Substitutions in a nanobody against a plant beta-galactosidase

The target is beta-galactosidase from Mesangiospermae, possibly a single domain of it: MNTVAPELHLQCDEGHVISKITFASYGTPSGCCQNFSVGNCHASTTLDLVTEACVGKTKCSISVTNDVFGDPCRKVVKDLAVEAECSPPLATKEPLGDM

The starting nanobody, numbered sequentially along the chain rather than by an antibody scheme: QVQLQESGGGSVQPGGSLTLSCAASGYTAIIFLMGWFRQAPGKENEGVAAIATFNGETTYADSVKGRFTISRDNAKDTVYLRMNSLKPEDTAIYYCASARSVYFDPSEFDYWGQGTQVTVSS

A model of the two together, with the target as the first chain:
């Protein structure tokens, strides 16, 4: 049984794309801003699924649901944490700016 | 979970041409950049050319612009490097690589082939 699911939204400025997913965990992630960590509950496919959905796009949306990520742990409220970088395509590596 | 297989290396005289190919298999939906790097004996690994899978944009090292062309066959998840006007300084092991990001730096490439030797002898 699914409840109404929240969505995660990522967006870059015009002329930039989501260039890399630097952290992604569906389950019980903790922390924030360059200090995220996987908790006791983590869907192992999260990084690949978010990467497939978002990299190369200026913006993307992902439903935060078991239907997308599978159920990594029963009877636990799950959340999705994602950290991403934006850049012009084919750029050399640069620090994350404000997004 | 991505595998890369290079082919097409060999020996050629200066001014000659070679075409390298790289076939990707496995979970190719997460490949957003494919490219070629090379390493000559005693030198650091350097980027040669790359192509973005999501929009087809290409980039080249200054040392190969006008001589090398990268292209991609989406139906086969294969990239090609057409190398023309080869010089002895192009002698190196050439590596195919792919990335889950769109940055053209060696540290950003997640999957690497085993390499193919290109030798340009005078």
């Amino acid at each position: 049984m699914n409840t109404v699911a929240p969505e995660l939204h990522l967006q870059c400025d015009e002329g930039h794309v989501i260039s890399k997913i630097t952290f992604a965990s569906y389950g019980t992630p903790s922390g924030c801003c360059q200090n995220f960590s996987v908790g006791n509950c983590h869907a192992s496919t999260t990084l690949d699924l978010v990467t497939e959905a978002c990299v190369g796009k200026t913006k993307c949306s992902i439903s935060v649901t078991n239907d997308v990520f599978g159920d990594p742990c029963r009877k636990v409220v799950k959340d999705l944490a994602v950290e991403a970088e934006c850049s012009p395509p084919l750029a050399t590596k640069e620090p994350l700016g404000d997004m | 979970q991505v595998q890369l297989q290079e082919s097409g290396g060999g020996s050629v005289q200066p001014g000659g041409s070679l075409t390298l190919s790289c076939a990707a298999s496995g979970y190719t939906a997460i490949i957003f950049l494919m490219g070629w790097f090379r390493q000559a004996p005693g030198k650091e690994n350097e980027g040669v050319a790359a192509i973005a899978t999501f929009n087809g944009e290409t980039t080249y090292a200054d040392s190969v612009k006008g001589r090398f062309t990268i292209s991609r066959d989406n139906a086969k998840d294969t990239v090609y490097l057409r190398m023309n006007s080869l010089k002895p300084e192009d002698t190196a092991i050439y590596y195919c690589a792919s990335a889950r990001s769109v940055y053209f730096d060696p540290s950003e490439f997640d999957y690497w082939g085993q390499g193919t030797q290109v030798t340009v002898s005078s």

Nothing here is measured at the bench, and the structures and effects on binding are all computed predictions.

Variant 1. What does F32L do in CDR1 of the binder? The starting design is our reference, and because it cannot be placed reliably on the target, we cannot say what Phe32 touches. Result: The substitution is predicted to be harmful. Leucine keeps the position hydrophobic while giving up the aromatic ring, but the variant has no dependable placement either, so no contact explains the loss.

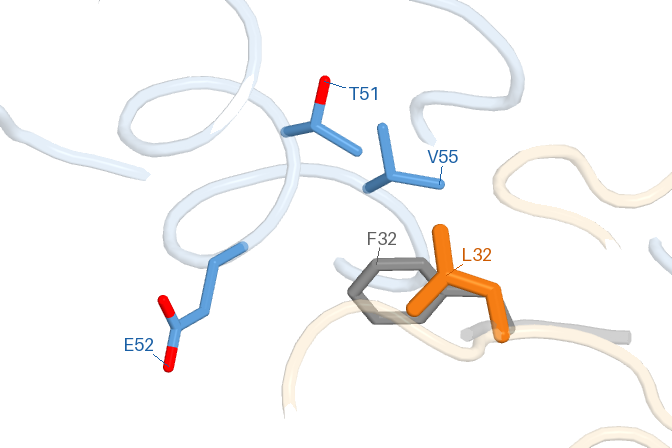
F32L with target Thr51, Glu52 and Val55, showing the old side chain in gray, the new one in orange and the target's residues in blue. Throughout, dashed lines are the polar contacts of just the one model drawn; only those that persist from model to model count as bonds in the text.

Variant 2. What if the ring stays and gains a hydroxyl, as in F32Y? The partners of Phe32 in the reference are unknown. Result: This variant is predicted to bind more weakly, and Phe32 stays. A hydroxyl can be costly to bury without a hydrogen-bond partner, though the modelled complex is too uncertain to show whether that happens here.

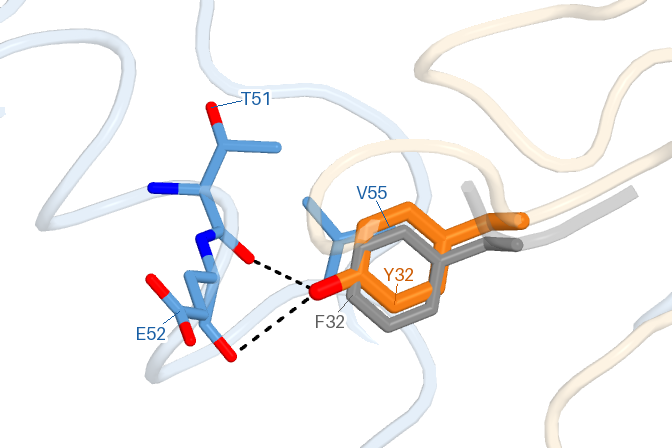
F32Y in the binder, with target Thr51, Glu52 and Val55.

Variant 3. How does CDR2 respond to F54S? Binder Phe54, which has no established contacts, gives way to a small polar residue. Result: Serine is predicted to be harmful. It offers much less nonpolar surface than phenylalanine, which may matter, but its position against the target is unresolved.

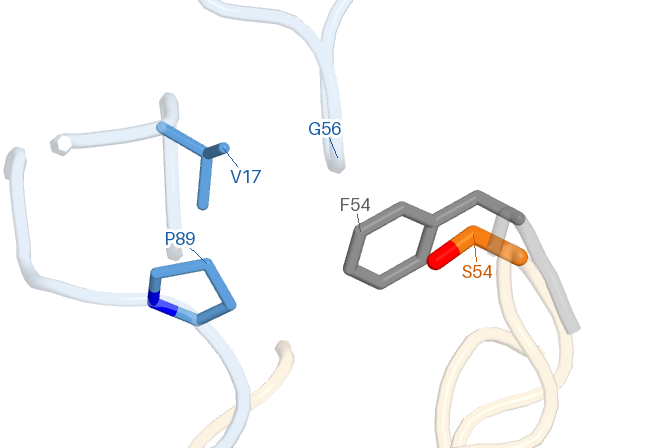
The F54S site beside target Val17, Gly56 and Pro89.

Variant 4. What about F54T, which also offers a hydroxyl but adds a methyl group on a branched side chain? We again start without a trustworthy view of what Phe54 touches. Result: The variant is predicted to bind more weakly than the reference, and no contacts can be assigned. Taken with serine, this suggests that a small polar residue is a poor replacement for the ring.

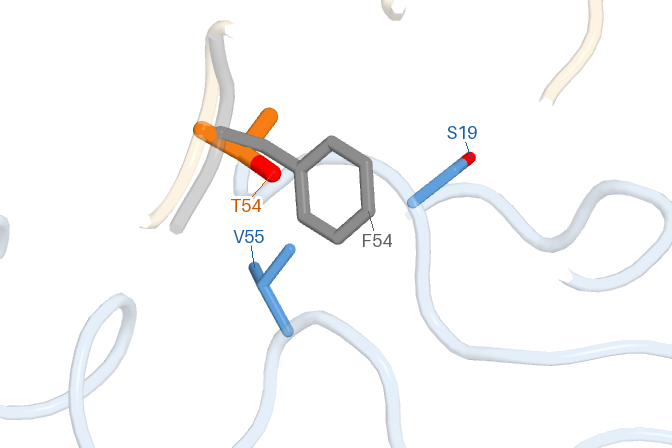
F54T with target Ser19 and Val55, the old binder superimposed on the new pose.

Variant 5. What happens when I30W puts a large aromatic group into CDR1? The surroundings of binder Ile30 at the interface are undetermined. Result: The substitution is predicted to be harmful. A broad, flat indole needs a different space from a compact branched chain, but without a credible arrangement of the two proteins, poor fit is only a guess.

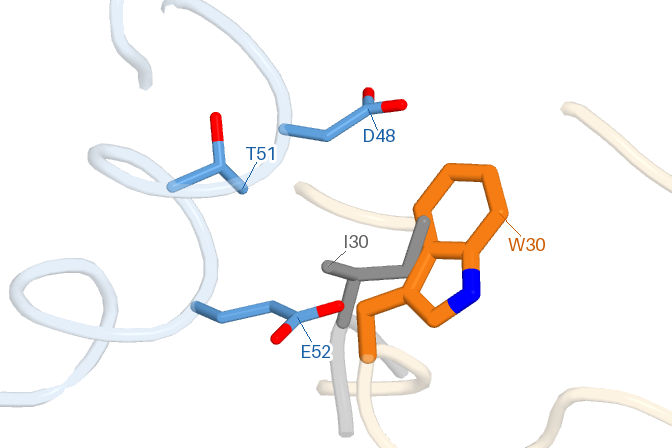
I30W shown with target Asp48, Thr51 and Glu52.

Variant 6. How does a smaller, polar ring fare there, with I30H? It replaces the same isoleucine, whose partners we cannot name. Result: With histidine, the nanobody is predicted to bind more weakly, and its placement remains in doubt. Both rings fall short of isoleucine, which may reflect a preference for an aliphatic side chain, and Ile30 is kept.

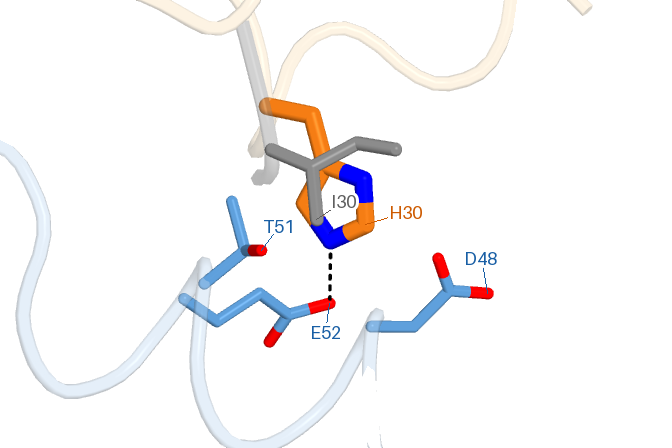
I30H shown with target Asp48, Thr51 and Glu52.

Variant 7. What follows from removing a CDR2 side chain altogether, with N55G? No interaction with the target can be assigned to binder Asn55. Result: Glycine is predicted to be harmful. It allows the backbone more conformations and could make the loop costlier to order, although there is no reliable interface against which to check that idea.

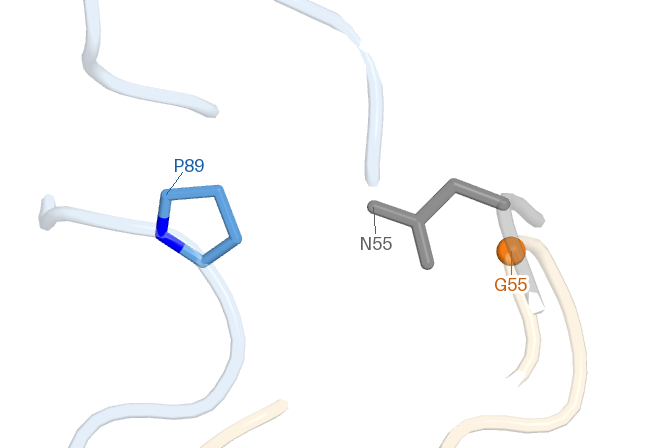
The binder's N55G substitution and target Pro89.

Variant 8. Turning to CDR3, what should we expect of V102H? Binder Val102 is small and hydrophobic, and its contacts in the reference are unresolved. Result: The variant is predicted to bind more weakly, with no convincing position on the target. Valine favors an extended backbone more than histidine does, so a change in loop shape is one possible cause.

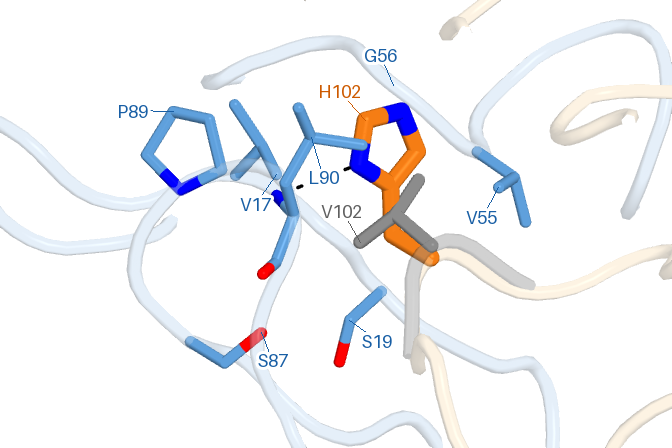
V102H among target residues including Val17, Ser19, Pro89 and Leu90.

Variant 9. What does S101G do one position earlier? It removes the short side chain of binder Ser101, for which no partner is established. Result: This substitution is predicted to be harmful. Either the missing side chain or a looser CDR3 could be responsible, and the uncertain complex cannot separate the two.

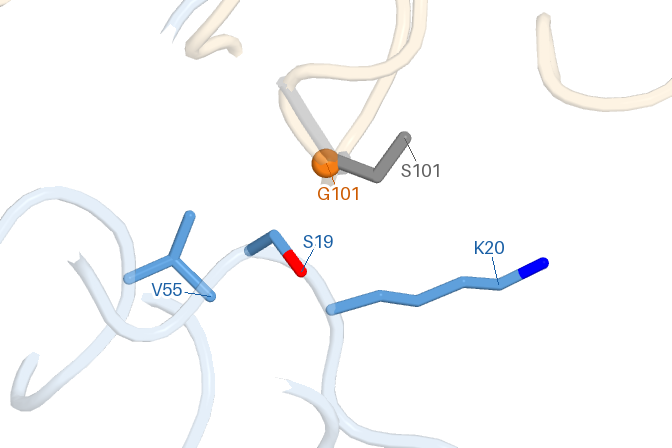
S101G with target Ser19, Lys20 and Val55.

Variant 10. How does exchanging one aromatic residue for another play out in Y103W? We cannot tell what binder Tyr103 meets in the reference. Result: The tryptophan variant is predicted to bind more weakly. It has a larger ring system and lacks the phenolic hydroxyl, but there are no dependable contacts to tie the outcome to either difference.

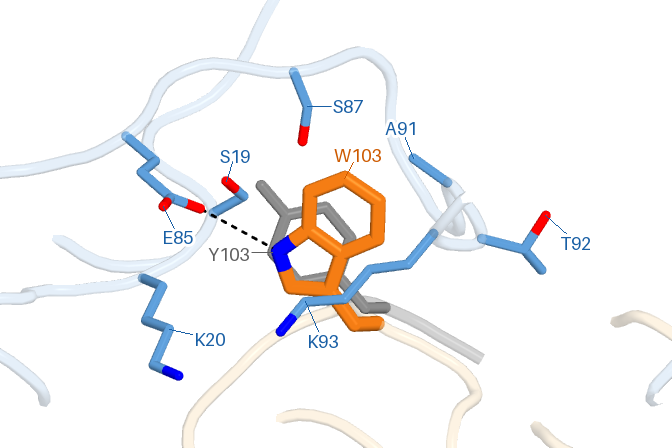
Y103W with target residues including Ser19, Lys20, Glu85 and Lys93.

Variant 11. And what of Y103P, which replaces that tyrosine with a residue that constrains the backbone? The tyrosine's partners are, as before, undefined. Result: Proline is predicted to be harmful, so the starting design remains the reference. Losing the aromatic ring, the hydroxyl or the backbone NH could each matter, and the variant's placement is too doubtful to say which does.

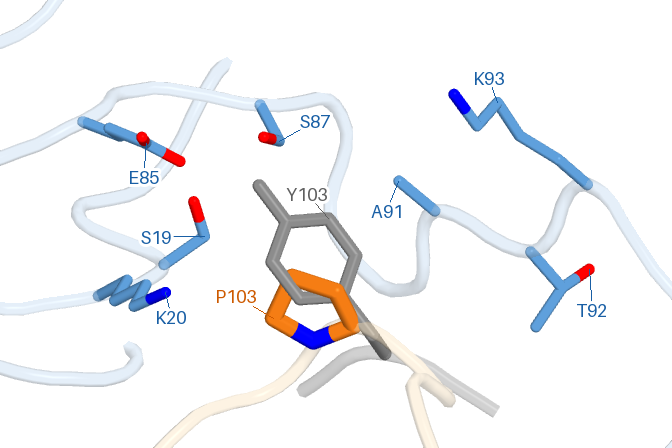
Y103P with target residues including Ser19, Lys20, Glu85 and Ala91.

Variant 12. What happens if R100K keeps a positive charge in CDR3 but changes the group that carries it? Binder Arg100 has no contacts we can trust. Result: The variant is predicted to bind more tightly and becomes the reference. The nanobody now takes a well-defined position, with Lys100 forming a salt bridge to Asp48 in a target helix. Arginine can also pair with aspartate, so charge alone does not explain the gain. Perhaps lysine's compact amino group fits where the broad guanidinium group does not.

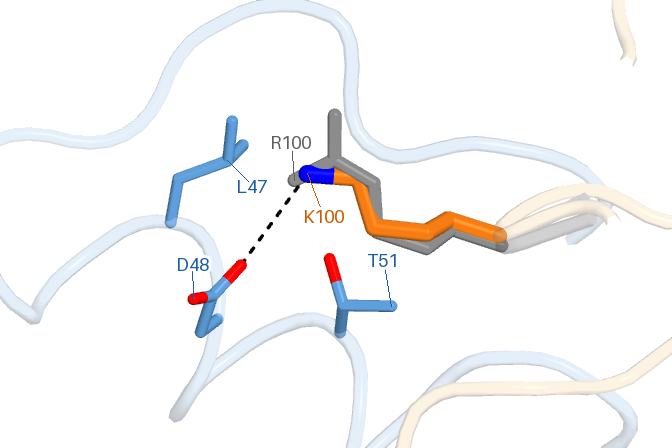
R100K beside target Leu47, Asp48 and Thr51.

Variant 13. With Lys100 in place, what does F32W do? In the reference, binder Phe32 rests against target Thr51 and Glu52 in the helix and Val55 in the loop beyond it. Result: The substitution is predicted to be very harmful, and the nanobody can no longer be placed reliably. A reasonable inference is that the indole is too bulky for the space beside the helix, which would also fit the earlier loss with tyrosine.

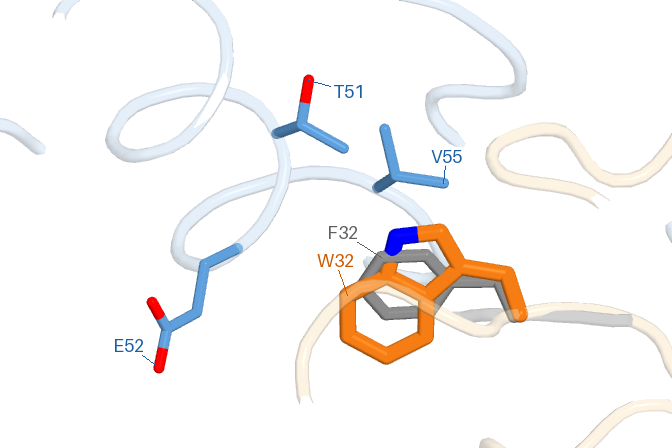
F32W alongside target Thr51, Glu52 and Val55.

Variant 14. What is the effect of bringing a positive charge into CDR2 with F54R? Binder Phe54 lies against target Val17, Gly56 and Pro89. Result: This variant is predicted to bind far more weakly, and its position on the target becomes uncertain. The patch under the ring is largely nonpolar and probably offers little to compensate for burying a charge. Serine, threonine and arginine together suggest that this position needs hydrophobic surface.

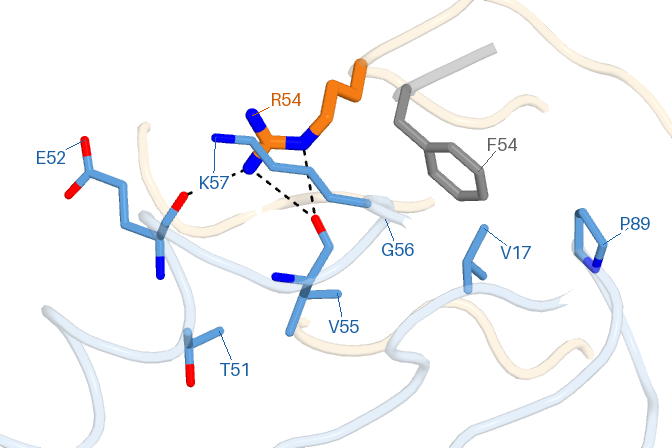
F54R with target residues including Val17, Gly56, Lys57 and Pro89.

Variant 15. What comes of lengthening a nearby CDR2 side chain with A52L? The methyl group of binder Ala52 touches target Leu90. Result: Leucine is predicted to be helpful, and the reference now carries R100K + A52L. Leu52 keeps the contact with target Leu90 and also reaches Pro89, plausibly covering this nonpolar loop more fully. There is a trade, since binder Phe54 loses contact with target Val17 and Pro89, and binder Asp105 with target Lys93. A substitution can therefore be favorable overall even as contacts elsewhere disappear.

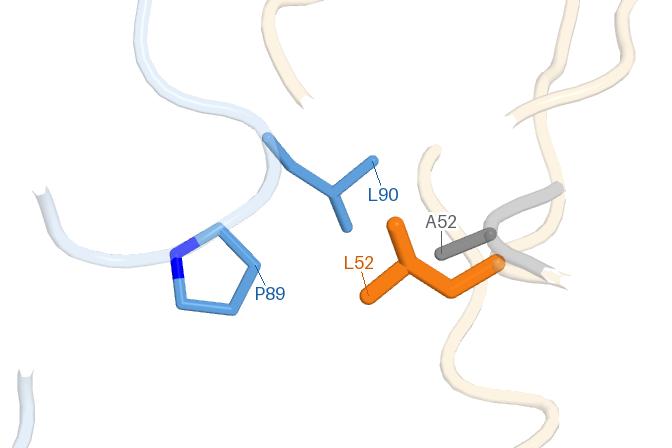
A52L next to target Pro89 and Leu90.

Variant 16. What does adding a hydroxyl in CDR1 do, through A29S? Binder Ala29 sits against Glu52 of the target helix. Result: The substitution is predicted to be harmless, leaving binding about the same, and the reference keeps alanine. Ser29 maintains the packing and adds a hydrogen bond to target Glu52. The new bond probably only repays the cost of taking both groups away from water.

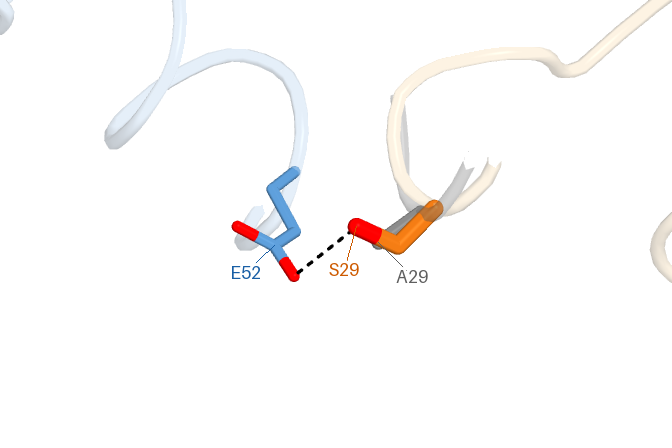
A29S next to target Glu52.

Variant 17. How does a negative charge fare in CDR3, with S101E? Binder Ser101 is in contact with Lys20 on a target strand. Result: The variant is predicted to bind much more weakly. It has no reliable placement, so no salt bridge to that lysine can be claimed. Glutamate may be too long, or too costly to dehydrate, in a space that suits serine. Since glycine also loses ground in the starting design, the position seems to favor a side chain that is small but present.

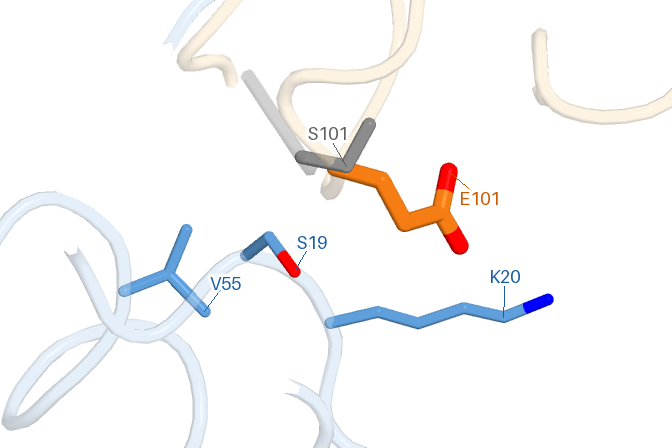
S101E with target Ser19, Lys20 and Val55.

Variant 18. What does Y103W do in a reference that carries R100K + A52L? Here binder Tyr103 hydrogen-bonds to target Ser19 and Glu85, and lies against Ser19, Lys20, Ser87, Ala91 and Lys93. Result: Tryptophan is predicted to be very harmful, and the complex loses its defined arrangement. Tyrosine appears to combine a ring of suitable size with well-placed hydrogen bonding. Neither tryptophan nor proline reproduces that combination, which would account for every loss at this position.

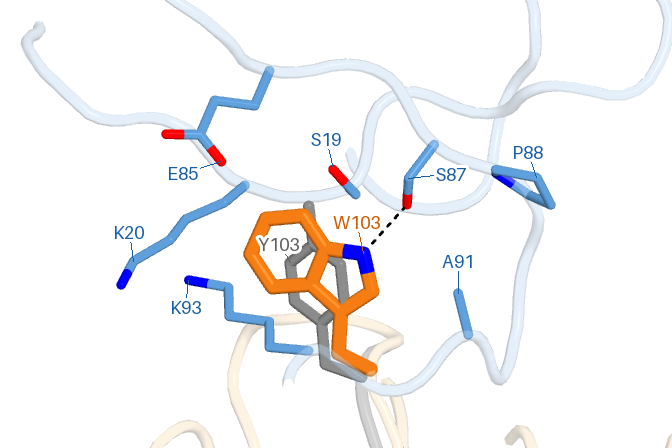
Y103W among target residues including Ser19, Lys20, Glu85, Ser87 and Lys93.

Variant 19. What happens when F32I puts a branched aliphatic side chain in place of the CDR1 ring? Binder Phe32 touches target Thr51, Glu52 and Val55. Result: The variant is predicted to bind more tightly and becomes the reference. Ile32 retains only the contact with target Val55. Elsewhere, binder Glu108 gains packing against target Lys20, while binder Ile30 parts from target Glu52, binder Tyr103 parts from target Ser87, and binder Val102 loses a backbone hydrogen bond to target Leu90. These contacts do not by themselves explain the gain. A smaller side chain may let the nanobody settle more comfortably, in keeping with the losses for tyrosine and tryptophan. Yet leucine, the same size as isoleucine, is predicted to be harmful in the starting design, so either the branching or the presence of R100K + A52L probably matters too.

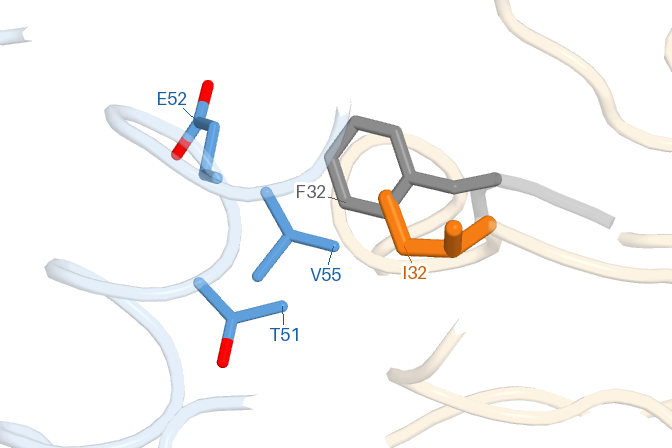
F32I alongside target Thr51, Glu52 and Val55.

The best design overall carries F32I + A52L + R100K: QVQLQESGGGSVQPGGSLTLSCAASGYTAIIILMGWFRQAPGKENEGVAAILTFNGETTYADSVKGRFTISRDNAKDTVYLRMNSLKPEDTAIYYCASAKSVYFDPSEFDYWGQGTQVTVSS

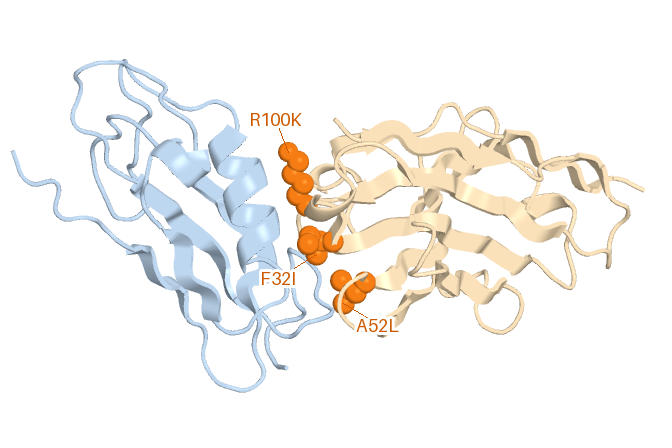
The whole final complex, with the target in pale blue, the binder in pale orange and the side chains of F32I + A52L + R100K as orange spheres.

This design is predicted to bind far more tightly than the starting nanobody, and its interface is modelled with confidence. What, then, does this target want from a binder?

In CDR3, the predictions favor complementary charges on side chains of particular shapes. Binder Lys100 pairs with target Asp48 and is preferred to arginine, while binder Glu108 forms salt bridges with target Lys20 and Lys93. Between them, the small Ser101 fits against target Lys20, and Val102 makes a backbone-to-backbone hydrogen bond with target Ser19. Binder Tyr103 hydrogen-bonds to target Ser19 and Glu85 while nestling against Lys20, Ala91 and Lys93.

In CDR2, they favor hydrophobic side chains facing the target's nonpolar surface. Binder Leu52 covers target Pro89 and Leu90, with binder Glu57 and Thr59 also touching Leu90. In the final complex, binder Phe54 once more meets target Val17 and Pro89 as well as Gly56.

In CDR1, they favor compact side chains at positions 30 and 32, with binder Ile30 against target Asp48 and Ile32 against target Val55. Binder Tyr27 lies along the helix and hydrogen-bonds to target Glu52, and binder position 29 accepts alanine or serine about equally.

The predictions argue against larger rings at binder positions 32 and 103, polar or charged replacements for Phe54, and glutamate at 101 despite the neighboring target lysine. With less structural support, they also disfavor tryptophan or histidine at 30, leucine at 32, glycine at 55 or 101, histidine at 102 and proline at 103. What they favor throughout is keeping each position's chemical character, charged or hydrophobic, while adjusting its size and shape to the target.